Q: A histidine sits in the middle of the site, on a helix face it shares with a second histidine and a tyrosine. It belongs to the target, a DsrE family protein from the TACK group, and its partner is a 92-residue helical minibinder.

The target: MAKLLFVIMDDPNNLSESIRAAHALHYAVELKKEGHEVYVYFDGLGTKIPISESPYKGLRPAYERALKEEIILGACGYCASPPHLNIRDKLINSIKLIGDEEHHYAFIDLINGGFQIIIS

The starting binder: SDDMIDKMTDKFAELFGANDEQRERAREFFQEQYEEAAEAGDEQSLAMVDAMGKMAEAGSDHEAFPALEEMVDNMTPEQQQEMMDFMNELFQ

Computed backbone of the complex, before any changes:
């Protein structure tokens, strides 16, 4: 059993990056179904993926499959806050914002728990 | 060819979990993209068609995703926007 954190930083405004994000979510769901401990975290420009007004709703099927498997840890509260993306009020499905207006989540608790970090 | 478009559409539907109605709408979209590319006939359009063929013949989802990325990378910015709009409408 592996312990895996997928950090998805792909910009949903870019079609090629969106396909890559869908592929990463596909891997995460597959590995979860194979019995691994898996979490997904949306960071950087990827923080825009779980918003209701996303410019690329084509990621919705991949996002919903990951949501159904209960592997979505959350999204970056720092990146979602002003002066950055300023999208806190637009997030869907009660996704959790991790970190705050001044601080990124540093993953130290997951690293100490033996998680491998996969960045897309 | 019709066989290539059917096969790549099946792969697309598998990757994104498309239902039968969504699959048929995607088939129409990919058929139109193929016809436009074949008519244009320039090097980039032919590379896009080649990537469609790779997707059609992909042996797994993990082969299909890179083929789709290659297809998109050979689209013009206008074609990429059209595909984005299509996918957003399809899966809204």
């Amino acid at each position: 059993m592996a312990k895996l954190l997928f950090v998805i930083m792909d910009d949903p405004n870019n079609l090629s990056e969106s396909i890559r994000a869908a592929h990463a979510l596909h891997y995460a769901v597959e590995l979860k179904k194979e019995g691994h401990e898996v979490y997904v975290y949306f960071d950087g420009l990827g923080t825009k993926i779980p918003i209701s007004e996303s410019p690329y709703k084509g990621l919705r099927p991949a996002y919903e499959r990951a949501l159904k498997e209960e592997i979505i840890l959350g999204a970056c509260g720092y990146c979602a806050s002003p002066p950055h993306l300023n999208i806190r009020d637009k997030l869907i499905n009660s996704i959790k914002l991790i970190g705050d207006e001044e601080h990124h989540y540093a993953f130290i608790d997951l690293i100490n728990g033996g998680f491998q970090i996969i960045i897309s | 060819s019709d066989d290539m478009i059917d096969k790549m559409t099946d792969k697309f539907a598998e990757l994104f979990g498309a239902n039968d109605e969504q699959r048929e709408r995607a088939r129409e979209f990919f058929q139109e993209q193929y016809e436009e590319a074949a008519e244009a006939g320039d090097e980039q359009s032919l590379a896009m068609v080649d990537a469609m063929g790779k997707m059609a013949e992909a042996g797994s989802d993990h082969e299909a995703f890179p083929a789709l990325e290659e297809m998109v990378d050979n689209m013009t910015p206008e074609q990429q926007q059209e595909m984005m709009d299509f996918m957003n409408e399809l899966f809204q």

How do they meet?

A: Binder helix 4 lies along the target helix running from L15 to E30, including that histidine, H23. Binder helix 5 reaches target L15 and the loop around Y56. Every structure and outcome here is computed, and none is measured in an assay.

Q: Is F91Y predicted to strengthen or weaken binding?

A: Neither; predicted binding stays about the same, so F91 stays. At the end of helix 5, it rests against target G58 and P61. Tyrosine keeps P61 and trades G58 for K57, suggesting that the ring tolerates an added hydroxyl.

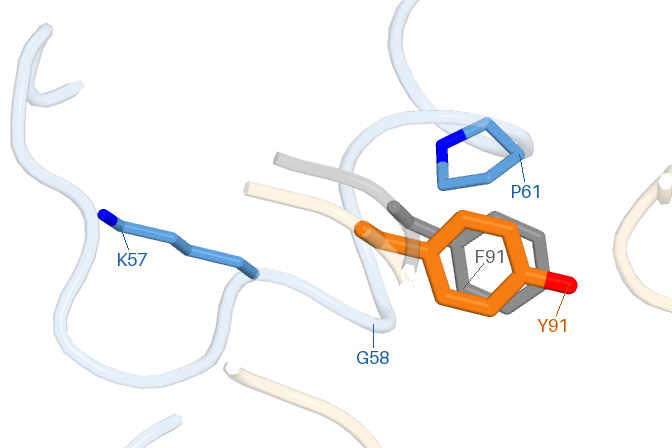
F91Y beside target K57, G58 and P61, with the old side chain gray, the new one orange and target residues blue. Throughout, dashed lines are the polar contacts of just the one model drawn; a bond that most other predictions lack is treated as absent in the text.

Q: True or false: E69L would cost the binder some binding.

A: True, predicted binding drops. On helix 4, E69 touches target I19. Leucine also reaches S16 and R20, but binder D73 loses its hydrogen bond to target S16. A greasy side chain may be a poor match for those polar neighbors.

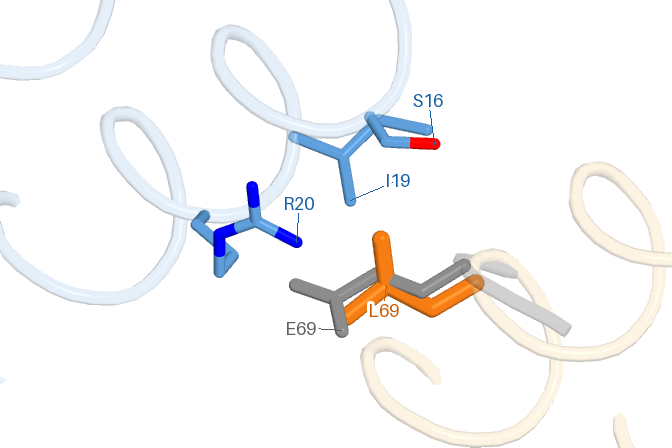
E69L with target S16, I19 and R20.

Q: Is F91Q bad news for binding?

A: Yes, predicted binding suffers badly, and the binder has no reliable placement. A flexible amide probably cannot replace the flat ring lying on target G58 and P61.

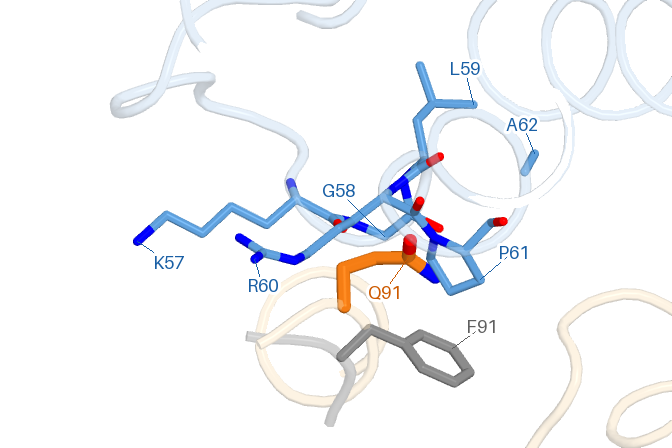
F91Q overlaid on the earlier pose, with target K57 through A62.

Q: What's the verdict on F16L/Q80L?

A: Unfavorable: far weaker predicted binding, with no dependable docking. Before the change, F16 on helix 1 grazes target A22, G58 and P61, while Q80 on helix 5 leans on target L15. This pair alone cannot show which substitution does the harm.

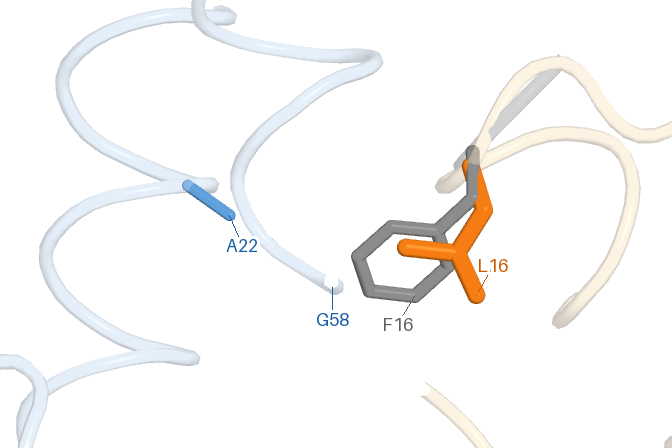
F16L overlaid on the earlier pose, with target A22 and G58.

Q: Claim: the E69M variant and the best design so far bind about equally. True or false?

A: False; the variant is predicted to bind far worse. Like leucine, methionine extends from target I19 to S16 and R20, and the D73 bond to S16 disappears. Binder H62 also loses its hydrogen bond to target H23, and binder N88 its packing on K57. Touching more residues apparently does not compensate for unsettling others.

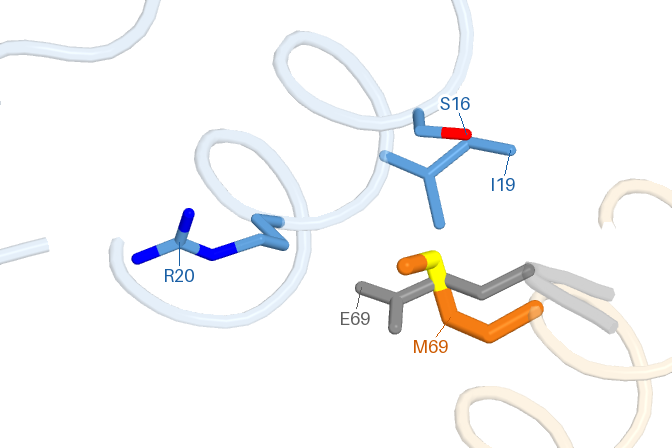
E69M with target S16, I19 and R20.

Q: Does F16L alone strengthen or weaken binding?

A: It is predicted to weaken it greatly, enough to account for the earlier pair's decline without Q80L. Leucine still brushes target G58 and P61, swapping A22 for R65. Binder H62 loses its hydrogen bonds to target H23 and E30, while binder E69 gains one to H23. The ring may help seat the binder despite its light contact.

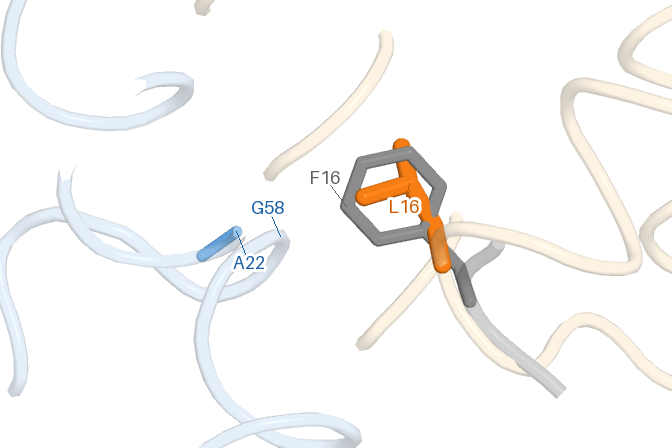
F16L with target A22 and G58.

Q: True or false: F91E would cost binding.

A: True, the predicted loss is large, and no convincing complex emerges. As with glutamine, the ring against target G58 and P61 is gone, and a charge is probably hard to accommodate there.

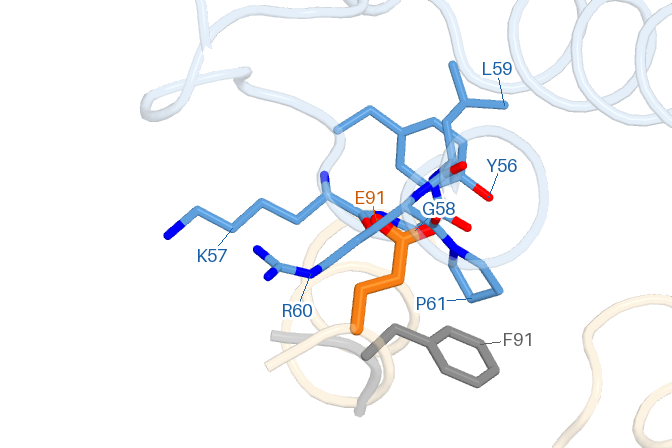
F91E overlaid on the earlier pose, with target Y56 through P61.

Q: Is M87Q bad news?

A: No, the prediction is neutral, and M87 stays. This helix 5 methionine packs against target Y56. Glutamine keeps that contact and adds a hydrogen bond to it, which may simply offset the cost of burying a polar group.

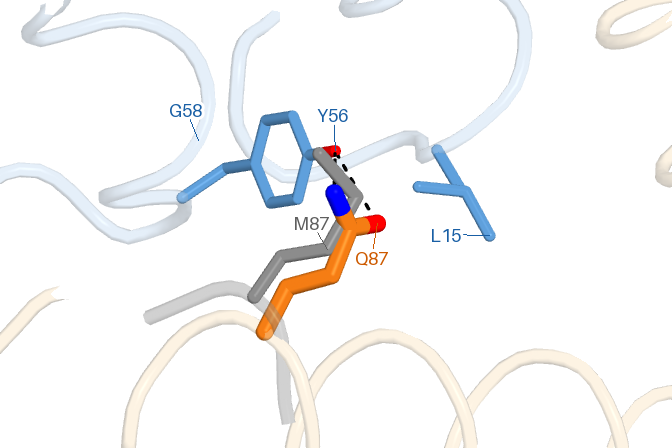
M87Q with target L15, Y56 and G58.

Q: What's the verdict on L68F/E69P?

A: Unfavorable: much weaker predicted binding and no trustworthy pose. Both original residues touch target I19. Proline could disrupt helix 4 and phenylalanine could crowd the interface, but their effects cannot be separated.

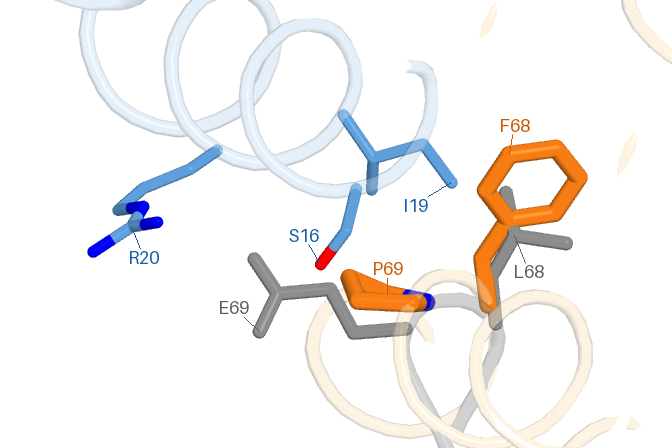
L68F/E69P overlaid on the earlier pose, with target S16, I19 and R20.

Q: Claim: H62N binds about as well as the best design so far.

A: False; it is predicted to bind worse. On helix 4, H62 hydrogen-bonds to target H23, Y27 and E30. Asparagine keeps only the packing on Y27, and binder D61 loses its bond to target H26. The shorter side chain seems unable to span this polar cluster.

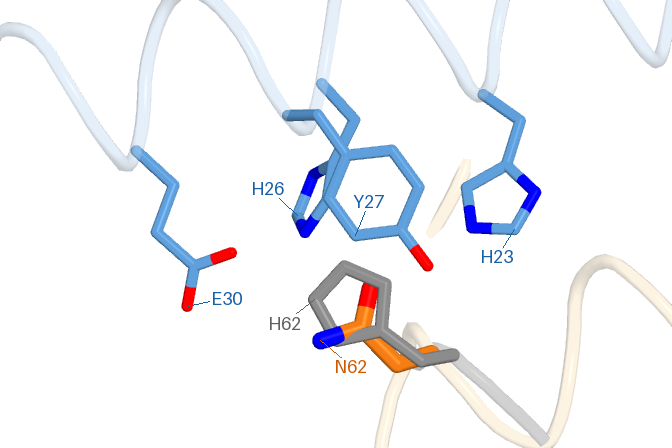
H62N with target H23, H26, Y27 and E30.

Q: Is F16Y expected to strengthen or weaken binding?

A: To strengthen it, in the predictions, making this the best design so far. Tyrosine keeps the light touches on target A22, G58 and P61 and adds I19 and R65. Together with the leucine result, this suggests that a long aromatic side chain suits the position.

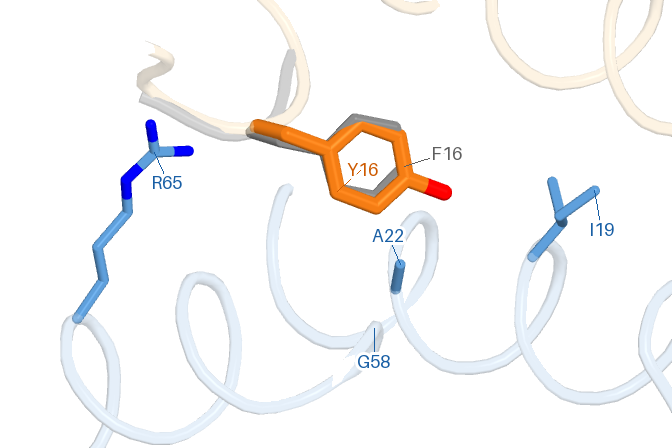
F16Y with target I19, A22, G58 and R65.

Q: True or false: adding E14R/V72A would cost binding.

A: False; predicted binding improves, and both are carried forward. On helix 1, E14 skims target R65, whereas arginine finds no lasting partner. On helix 4, V72 touches target L15, S16 and I19, and alanine keeps only L15. A smaller residue might let the helix settle closer, but the contacts do not explain the gain, and neither substitution can be credited alone.

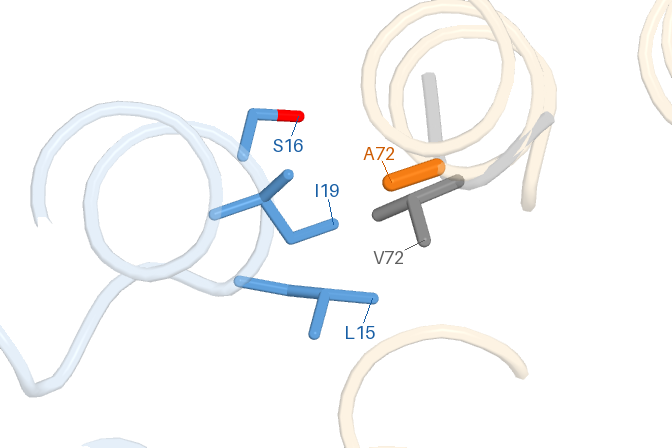
V72A with target L15, S16 and I19.

Q: Is H62W bad news?

A: Yes, predicted binding suffers. Tryptophan spreads over target H23, H26, Y27 and E30 but forfeits histidine's hydrogen bonds to H23 and E30. As with asparagine, packing seems a poor replacement for those bonds.

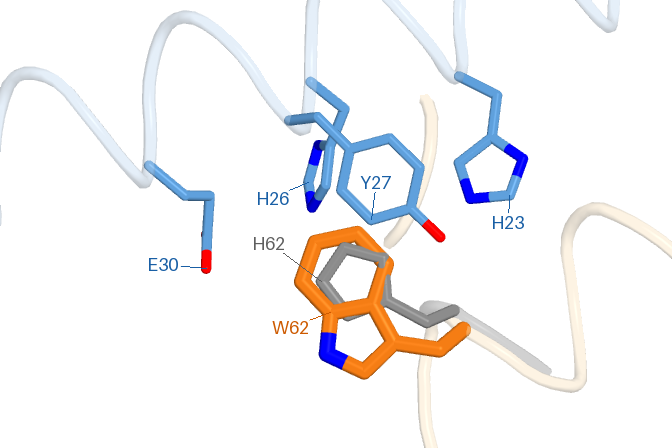
H62W with target H23, H26, Y27 and E30.

Q: What's the verdict on F65D/E69Q?

A: Unfavorable: far weaker predicted binding, with the placement uncertain. In the best design so far, F65 on helix 4 covers target A22, H23 and H26, and E69 now touches S16 and forms a salt bridge with R20. The pair removes both the ring and that charge pairing, and either could matter.

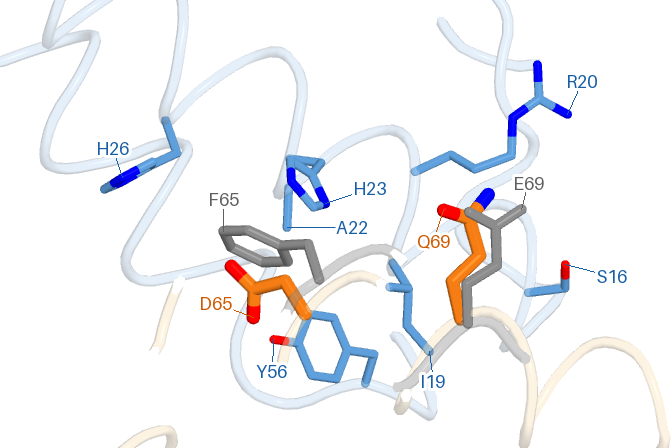
F65D/E69Q with target S16, I19, R20, A22, H23, H26 and Y56.

Q: Claim: A18L binds about as well as the best design so far.

A: False; it is predicted to bind better and is kept. Neither alanine nor leucine in this binder loop holds a contact with the target. Elsewhere, binder A72 gains target S16, and binder M84 and M87 gain Y56, while binder Y16 loses A22. The effect is presumably indirect, perhaps through the binder's own packing.

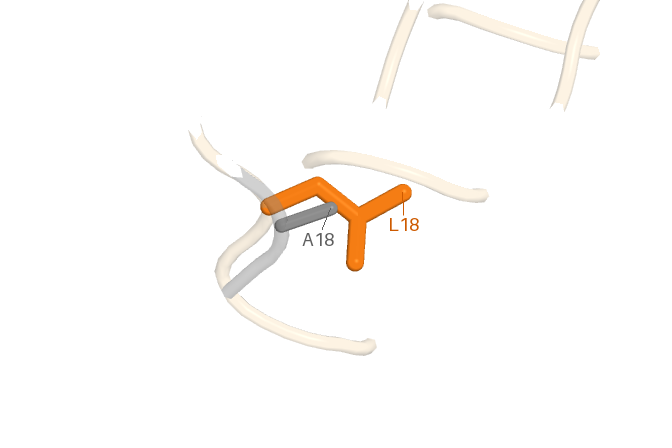
A18L, with no target residue close enough to draw.

Q: Would F65E/F91L strengthen or weaken binding?

A: It is predicted to weaken it sharply, leaving no credible binding position. The pair strips one ring from target A22, H23 and H26 and another from K57, G58 and P61. Losing aromatic packing is a plausible cause, though each substitution's share is unknown.

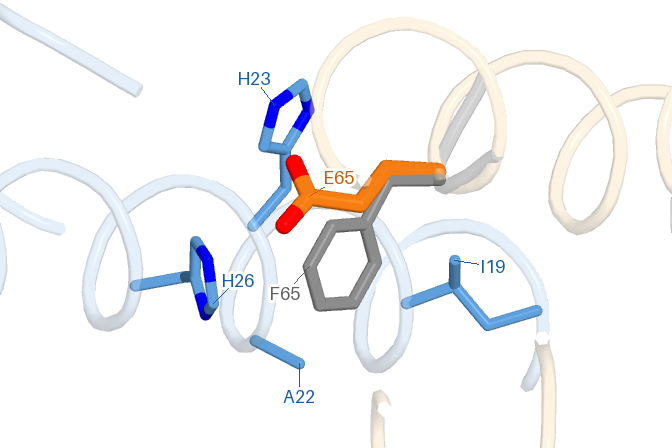
F65E overlaid on the earlier pose, with target I19, A22, H23 and H26.

Q: True or false: M83L would cost binding.

A: False; predicted binding holds about level, and M83 stays. Either side chain on helix 5 meets target L15, so a similar hydrophobic residue appears sufficient. Binder A72 slips off target S16 and binder M87 off G58, with little apparent consequence.

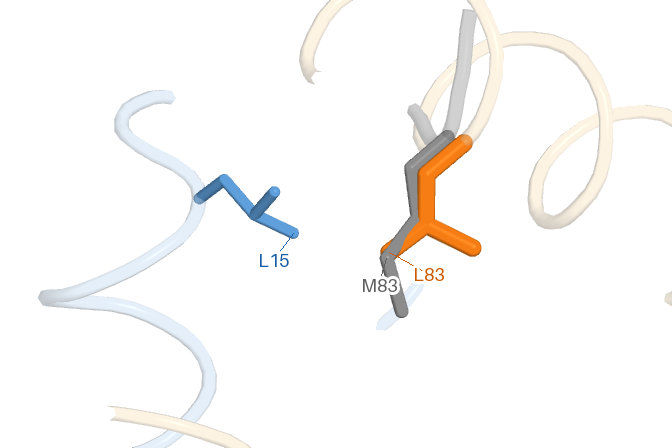
M83L with target L15.

Q: Is E36R bad news?

A: No, it is predicted to be neutral and is not kept. This helix 2 position has no persistent target contact with either charge, which probably explains the indifference, although binder E69 loses its packing on target R20.

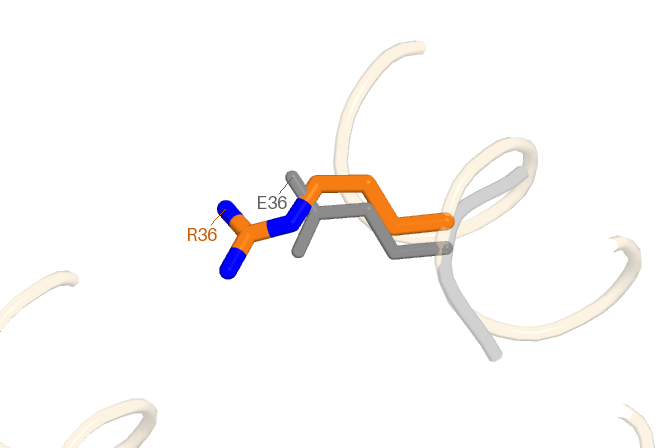
E36R, with no target residue near enough to show.

Q: Which design comes out best overall?

A: The one carrying E14R/F16Y/A18L/V72A, which is predicted to bind far better than the start, with a confidently modelled interface.

Its sequence: SDDMIDKMTDKFARLYGLNDEQRERAREFFQEQYEEAAEAGDEQSLAMVDAMGKMAEAGSDHEAFPALEEMADNMTPEQQQEMMDFMNELFQ

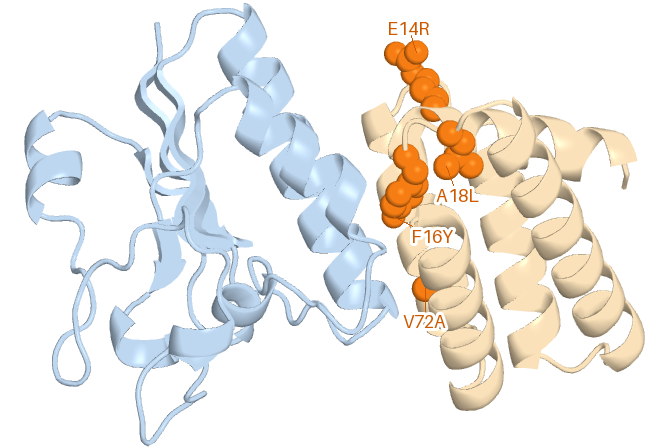
The final complex, with the target pale blue, the binder pale orange and the substituted side chains as orange spheres.

Q: What does this target want from a binder?

A: Along helix 4, the predictions favor H62 hydrogen-bonding to target H23 and E30, and glutamate at 69 beside target R20. The best design also retains D61 bonded to target H26, D73 to S16, and F65 over A22, H23 and H26, though F65 is only replaced in pairs.

Near target G58 and P61, they favor aromatic rings: tyrosine at binder position 16, and phenylalanine or tyrosine at 91. Binder M83, M84 and M87 cover target L15 and Y56, with leucine tolerated at 83 and glutamine at 87, while N88 bonds to the target loop's backbone. Leucine at 18 helps from outside the interface, and A72 is favored together with R14.

The predictions argue against leucine at 16, glutamine or glutamate at 91, leucine or methionine at 69, and asparagine or tryptophan at 62. On this surface, they discourage trading hydrogen bonds for broader hydrophobic contact.